Biochemist: The target is a bacterial DUF4160 domain-containing protein, with this sequence: MGEQKKVTFKYYFSENYNPVYVNGAYGGVGPHGEIIINFYLERYGIPHSHTHLINDDGSLGPQIEMEPPDYLSNVIRFVETGIILNLENAKRIHAWLGKKIEELEKTIISSNKPDISKGGAEEVEKKNH

The starting minibinder is: SLSREEIIKEFQDFLKQFYEFEAKLEEAIESGADGEELEKLQMEEQQFQEKYTQFIKYLYKNQ

This is the structural model for those sequences.
């Protein structure tokens, strides 16, 4: 009746572990039922070439051009990384993310103290694994 | 040893800096800045992004 079980999780980080900010994702359901998520950062692109004048002495002069020349419309989505999930693991990650979003929203609400609306009575999920 | 509030504030400060740099880059483009100037601005953005990435690496690797 009062039997308790414990599990310890250890996290080891790969040498390539490099957490980066992303602000979007794209992907979908693959041909074998996998879920593919590619995480990107939407930002202005970097010019990839520059053209310089050559001074009379053969040295590099001032820059006069860059590519692409239409950089005002050059918003890119730089894909940082992607993941592949099966359905069951996608469900677990989705639930975990939802819980973290709820925790963060509660932190924001308690910092602002807007009111004690009962409409914010949310179900709190806890997972034992 | 940072508090959870300080960690959240570090991320909020990062987001503010990121979008301020993107706006600065847009203004430079509209003003006709040359490619060297634009690249320097983007390198500055990359530098503070890398600084934040290192901060997060320390938080998670040193727990």
């Amino acid at each position: 009746m009062g039997e308790q079980k414990k599990v310890t999780f250890k996290y080891y980080f790969s040498e390539n572990y490099n957490p980066v900010y992303v602000n979007g994702a794209y992907g979908g359901v693959g041909p074998h039922g996998e879920i593919i998520i590619n995480f990107y950062l939407e930002r202005y692109g970097i010019p990839h070439s520059h053209t310089h004048l050559i001074n009379d002495d053969g040295s590099l002069g001032p820059q006069i051009e860059m590519e692409p020349p239409d950089y005002l419309s050059n918003v890119i989505r730089f894909v940082e990384t992607g993941i592949i999930l099966n359905l069951e693991n996608a469900k677990r990650i989705h639930a975990w993310l939802g819980k973290k979003i709820e925790e963060l929203e509660k932190t924001i609400i308690s910092s602002n103290k807007p009111d004690i609306s009962k409409g914010g009575a949310e179900e709190v999920e806890k997972k034992n694994h | 040893s940072l508090s959870r509030e300080e960690i959240i504030k570090e991320f909020q400060d990062f987001l503010k800096q990121f979008y301020e740099f993107e706006a600065k880059l847009e203004e430079a483009i509209e003003s006709g800045a040359d490619g060297e100037e634009l690249e320097k601005l983007q390198m500055e953005e990359q530098q503070f992004q890398e600084k934040y990435t290192q901060f997060i690496k320390y938080l998670y690797k040193n727990q």

All structures and shifts in binding here are computed, not measured.

How would you tag the binder mutant Y19→W: better, worse or tie?

Structural biologist: A predicted tie, so the starting design remains the running best. Y19, on the binder's first helix, hydrogen-bonds to target Y21 and N23, whereas tryptophan finds no lasting partner. Those bonds appear dispensable here.

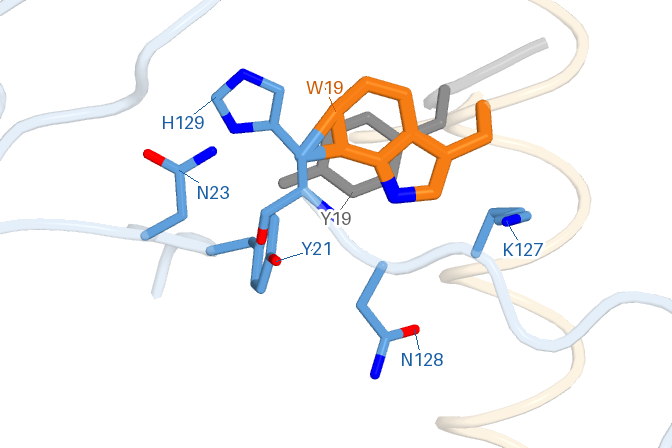
Y19→W near target Y21 and N23, with the old side chain gray, the new one orange and target residues blue. In every panel, a dashed line is a polar contact in that particular model; a bond that most other predictions lack is treated as absent in the text.

Biochemist: I need a binder at least as good as the running best. Does E39→H clear that bar?

Structural biologist: Yes, it matches it in the predictions, but isn't kept. On the second helix, E39 rests against target H50 and hydrogen-bonds to it. Histidine gives up both interactions at little apparent cost.

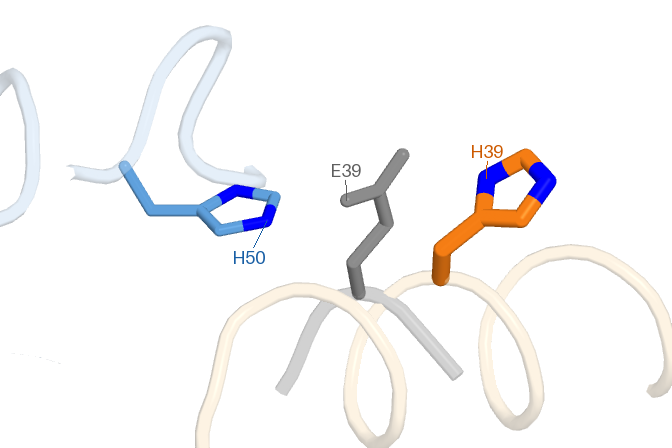
E39→H beside target H50.

Biochemist: True or false: combining A33→W, Q42→N and K61→F weakens the binder.

Structural biologist: True, it is predicted to be weaker. Originally, loop residue A33 grazes target M66. On the second helix, Q42 touches target I46 and hydrogen-bonds to the backbone of target Y44 and G45, while K61 meets target F13. The mutant can't be placed reliably, so no single change can be blamed.

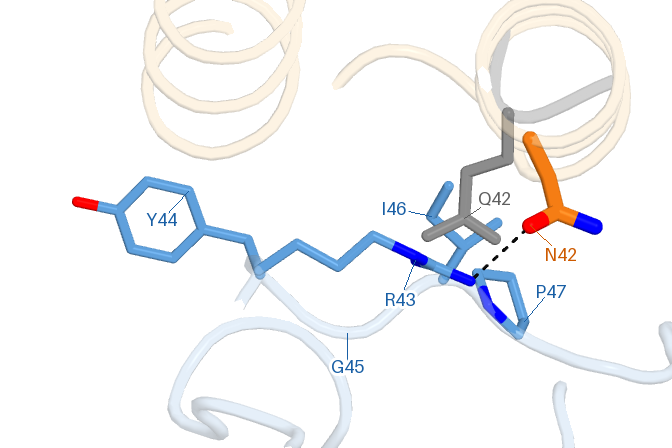
Q42→N near target Y44, G45 and I46.

Biochemist: Could K61→F alone give a tighter hold?

Structural biologist: No, the computed hold is far looser. Phenylalanine might seem a natural partner for target F13, but again no trustworthy arrangement emerges. Perhaps lysine suits this helix end because its flexible stem can lie against the ring while its charge stays in water.

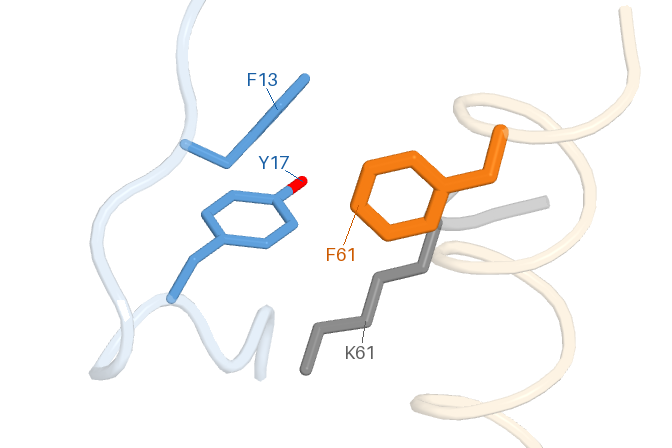
K61→F with target F13 and Y17.

Biochemist: Is binding preserved with I29→L?

Structural biologist: Yes, essentially preserved in the model, and isoleucine stays. Late in the first helix, I29 nestles against target Y44, Y71 and L72. Leucine keeps the tyrosines, and binder L38 picks up target I46. This hydrophobic patch seems to accept either shape.

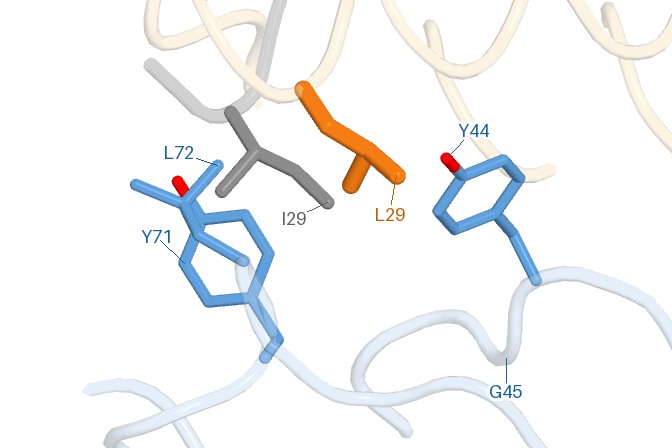
I29→L among target Y44, Y71 and L72.

Biochemist: Better, worse or tie for E36→T?

Structural biologist: Better, as predicted binding goes, and it becomes the running best. Near the start of the second helix, E36 uses its backbone to hydrogen-bond to target Q63. Threonine bonds to target H52 instead, although binder Q42 loses its bond to the backbone of target Y44. A short hydroxyl side chain may fit beside that histidine better than a long acidic one.

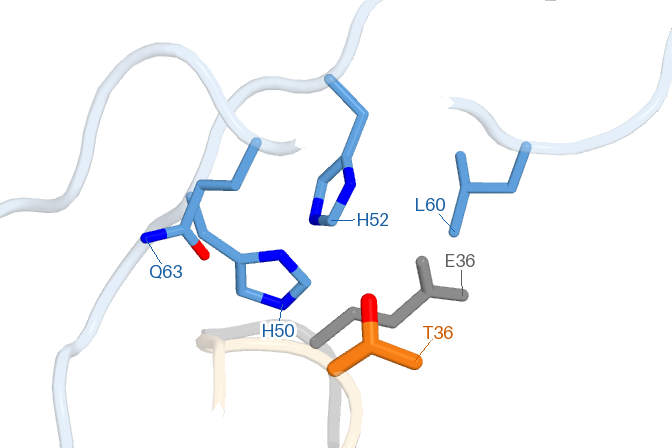
E36→T near target H52 and Q63.

Biochemist: Is Q42→M at least as good as that running best?

Structural biologist: No, its predicted binding falls short. Methionine touches target I46 just as glutamine does. Elsewhere, binder R4 gains a salt bridge to target E103, but binder E22 loses its packing against target R43 and its bond to the backbone of target Y44, and binder I29 leaves that tyrosine. Removing the polar amide may unsettle this neighborhood.

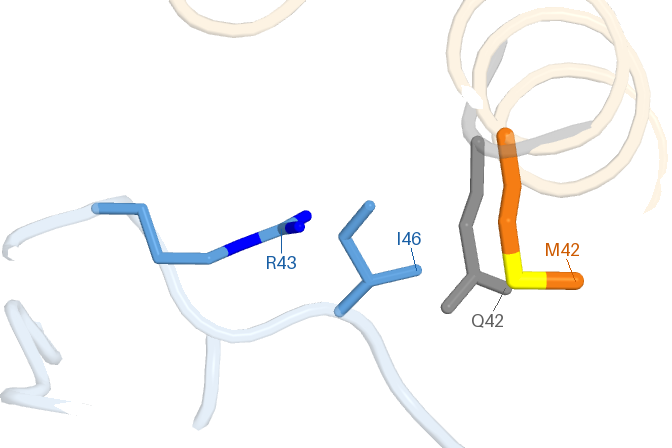
Q42→M beside target R43 and I46.

Biochemist: True or false: E26→K makes the binder weaker.

Structural biologist: False, it is predicted to be stronger, and the change is carried forward. This first-helix glutamate lies against target Y44 and hydrogen-bonds to it. Lysine keeps only the packing, while binder E39 gains contact with target I46. A long, positively charged side chain plausibly suits the aromatic ring, and it may also ease repulsion on an acidic helix.

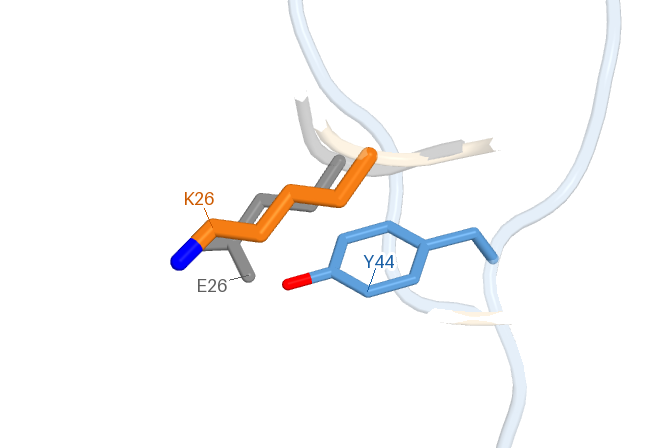
E26→K beside target Y44.

Biochemist: Could F14→T tighten the hold?

Structural biologist: No, the modelled hold is much looser. F14 belongs to a first-helix cluster around target Y21. Threonine makes no stable contact and the binder shifts, with its F11 leaving target Y21 and its Y19 losing the bond to target N23. The large ring probably helps seat the whole cluster.

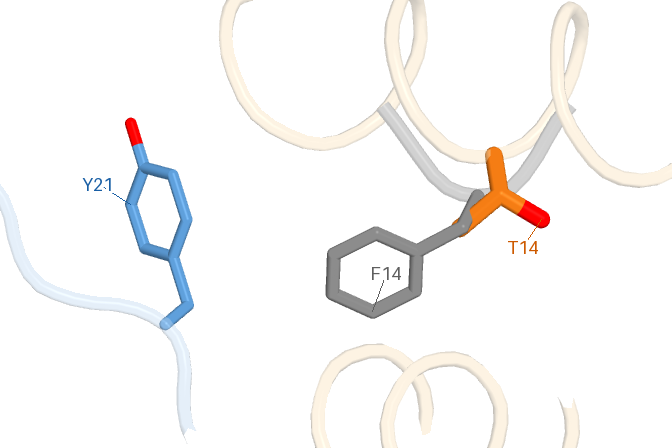
F14→T near target Y21.

Biochemist: Is binding preserved with D34→Y, L38→Q and E39→Y together?

Structural biologist: No, it's predicted to drop sharply. The binder's loop position 34 moves from target Q63 to H50. Glutamine at 38 keeps target I46 but loses P47, and tyrosine at 39 abandons target H50 and only brushes I46. Binder T36 also loses its bond to target H52. The fit of this whole corner seems disturbed, though the changes can't be judged separately.

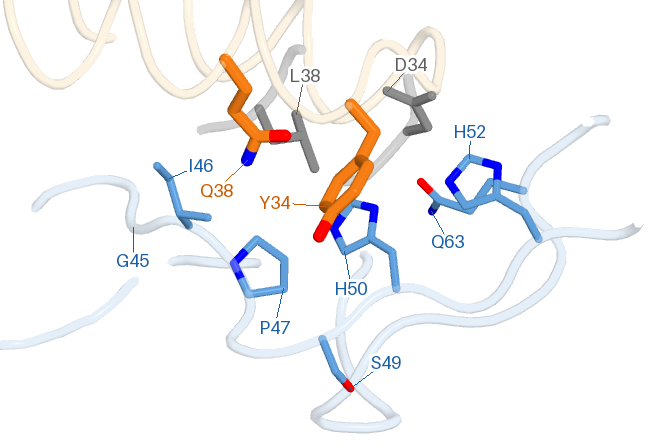
D34→Y and L38→Q with target I46, P47, H50 and Q63.

Biochemist: Which tag does Q42→K get: better, worse or tie?

Structural biologist: Worse, by prediction. Lysine still reaches target I46, but binder Y19 loses its hydrogen bond to target Y21, and binder I29 trades target Y44 for L72. As with methionine, touching the isoleucine isn't enough, which suggests that glutamine's neutral amide better supports the surrounding fit.

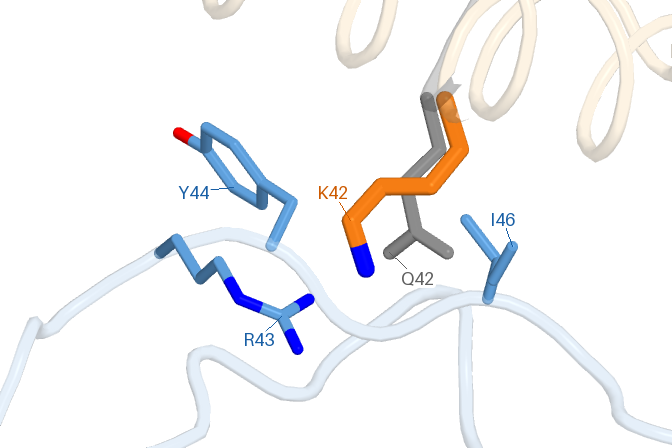
Q42→K near target R43, Y44 and I46.

Biochemist: Does a mutant with F18→E, Y19→H and E39→H at least match the running best?

Structural biologist: No, it is computed to fall far short. F18, on the first helix, covers target Y21 and L41; glutamate retains only the tyrosine, and neither histidine settles on a partner. E39→H alone tied earlier, as did a different change at 19, so I suspect the charge placed on a hydrophobic patch, though F18→E isn't isolated.

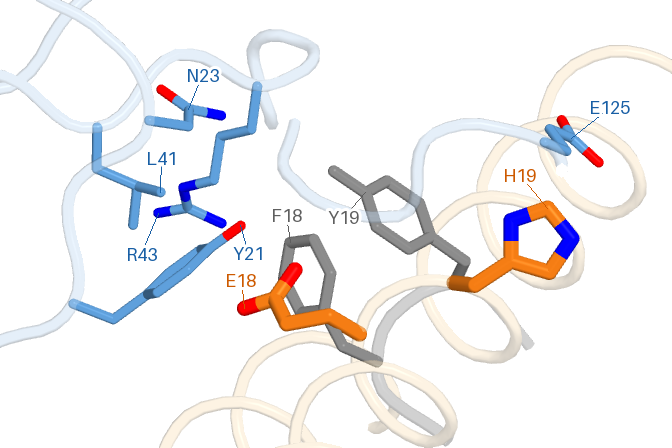
F18→E and Y19→H near target Y21, N23 and L41.

Biochemist: True or false: E10→R, K24→Q and F48→V together weaken binding.

Structural biologist: False, predicted binding strengthens, and all three join the running best. Binder positions 10 and 24 are on the first helix and 48 is on the second. None consistently touches the target before or after, so the contacts don't explain the gain or single out a change.

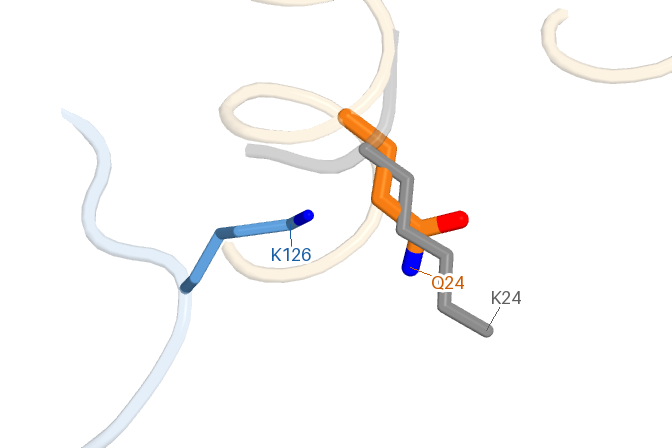
K24→Q with target K126.

Biochemist: Might K16→E give a tighter hold?

Structural biologist: No, the expected hold stays similar, and lysine remains. Neither side chain engages the target steadily from this first-helix position, which may be why reversing the charge matters so little.

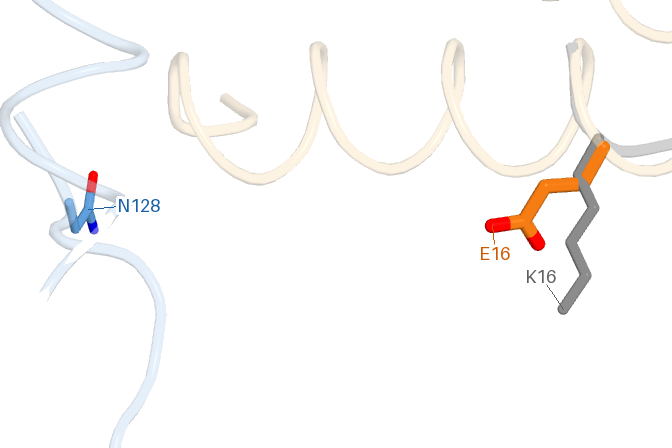
K16→E with target N128.

Biochemist: Does K26→F preserve binding?

Structural biologist: No, it's reduced in the model. Phenylalanine leans on target Y44 as lysine does, but binder F18 loses target Y21, even as binder K57 gains a hydrogen bond to target N18. Since glutamate, lysine and phenylalanine all reach target Y44, lysine's advantage may lie in its positive charge.

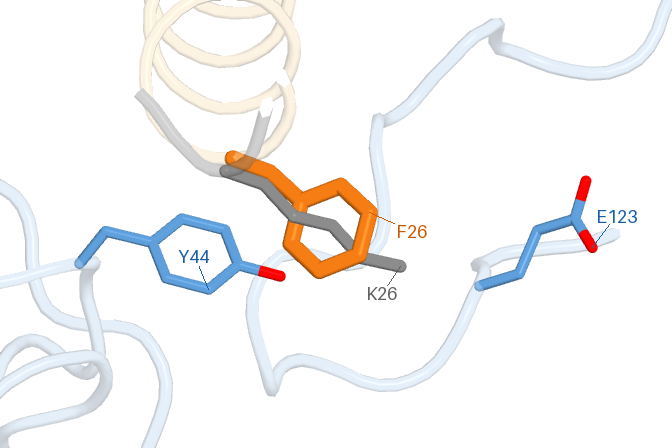
K26→F with target Y44 and E123.

Biochemist: Is T53→L better, worse or a tie?

Structural biologist: Far worse, according to the prediction. From the second helix, T53 fits against target N18 and P19 and hydrogen-bonds to that proline's backbone. Leucine keeps only the proline packing. It is bulkier and has no hydroxyl, so it probably leaves a backbone carbonyl unpartnered in a snug spot.

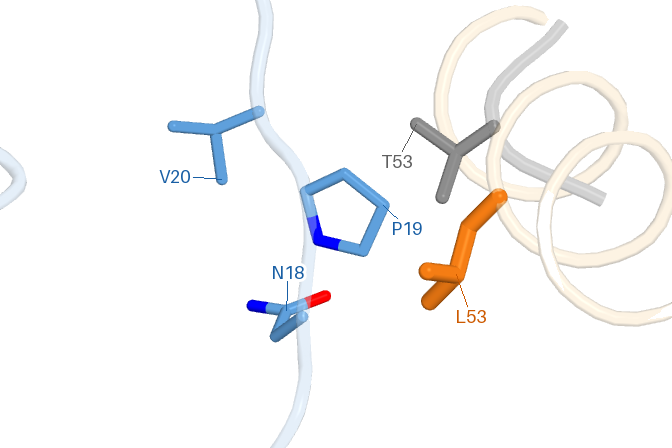
T53→L beside target N18, P19 and V20.

Biochemist: Does A23→E meet the bar set by the running best?

Structural biologist: Yes, it draws level in predicted binding, though it isn't adopted. Neither alanine nor glutamate makes a persistent target contact from this first-helix site, which apparently has room for a larger, charged group.

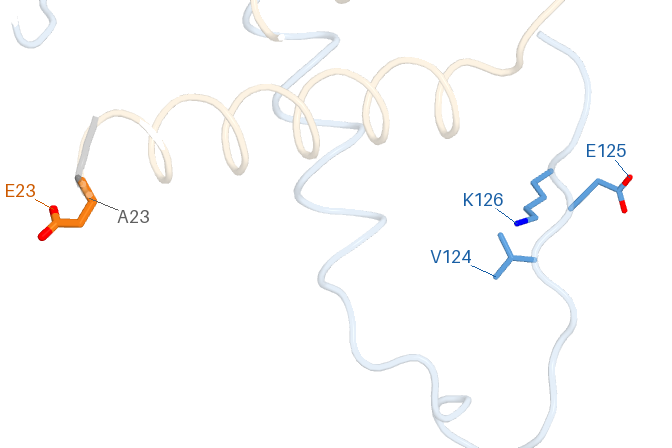
A23→E with target V124, E125 and K126.

Biochemist: True or false: I8→L, F11→M and I29→E together make a weaker binder.

Structural biologist: True, it is predicted to be much weaker. In the running best, these first-helix residues all make contact: I8 with target T107, F11 with target Y21, and I29 with target Y44 and L72. The mutant's placement is too uncertain to read. Losing a ring or adding charge at a hydrophobic patch could each hurt, but I can't separate them.

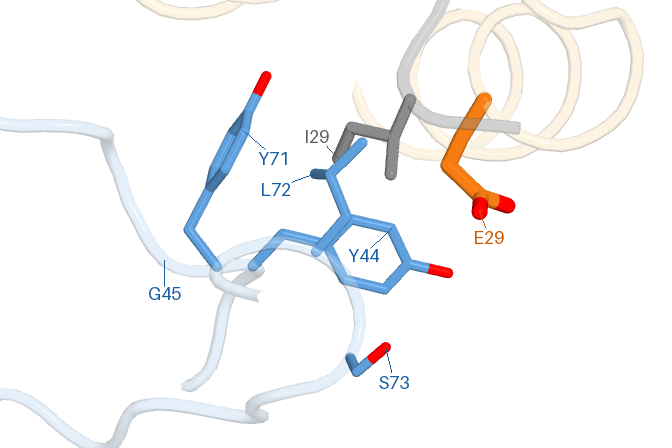
I29→E near target Y44, Y71 and L72.

Biochemist: Could E27→D make the hold tighter?

Structural biologist: No, the computed hold is about the same, so glutamate stays. The change shortens a first-helix side chain while keeping its charge, and neither version has a regular partner on the target.

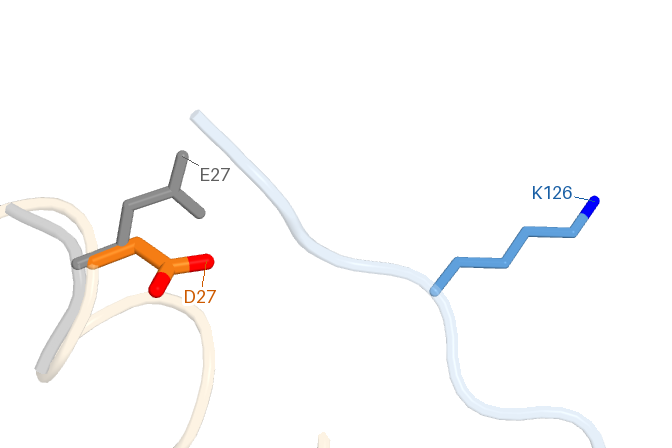
E27→D with target K126.

Biochemist: Which design is best overall?

Structural biologist: The one carrying E10→R, K24→Q, E26→K, E36→T and F48→V. It is predicted to bind far better than the start, with a confidently modelled interface. Its sequence is: SLSREEIIKRFQDFLKQFYEFEAQLKEAIESGADGTELEKLQMEEQQVQEKYTQFIKYLYKNQ

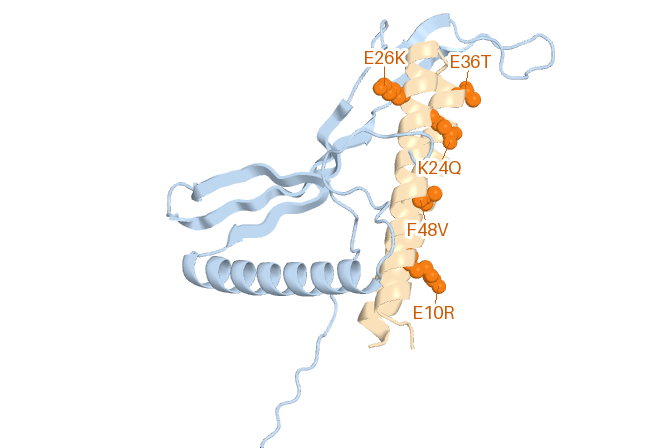
The final complex, with the target pale blue, the binder pale orange and side chains that differ from the start as orange spheres.

Biochemist: So what does this target want from a binder?

Structural biologist: The predictions favor a hydrophobic first-helix face, with binder F11, F14, L15 and F18 gathered around target Y21. Around target Y44, they favor binder E22 bonding to the backbone, lysine at 26, and isoleucine or leucine at 29.

On the second helix, they favor threonine at 36 for target H52, leucine at 38 and glutamine at 42 against target I46, and a small hydroxyl side chain at 53 for the backbone of target P19. Binder I56, K57, Y60 and K61 cover the target loop bearing F13, Y17 and P19. Binder positions 16, 19, 23, 27 and 39 each tolerate the single change tried.

The predictions argue against a small polar residue at binder position 14, leucine at 53, phenylalanine at 26 or 61, and methionine or lysine at 42. Acidic residues at 18 or 29 also look unfavorable, though that evidence comes only from combined changes.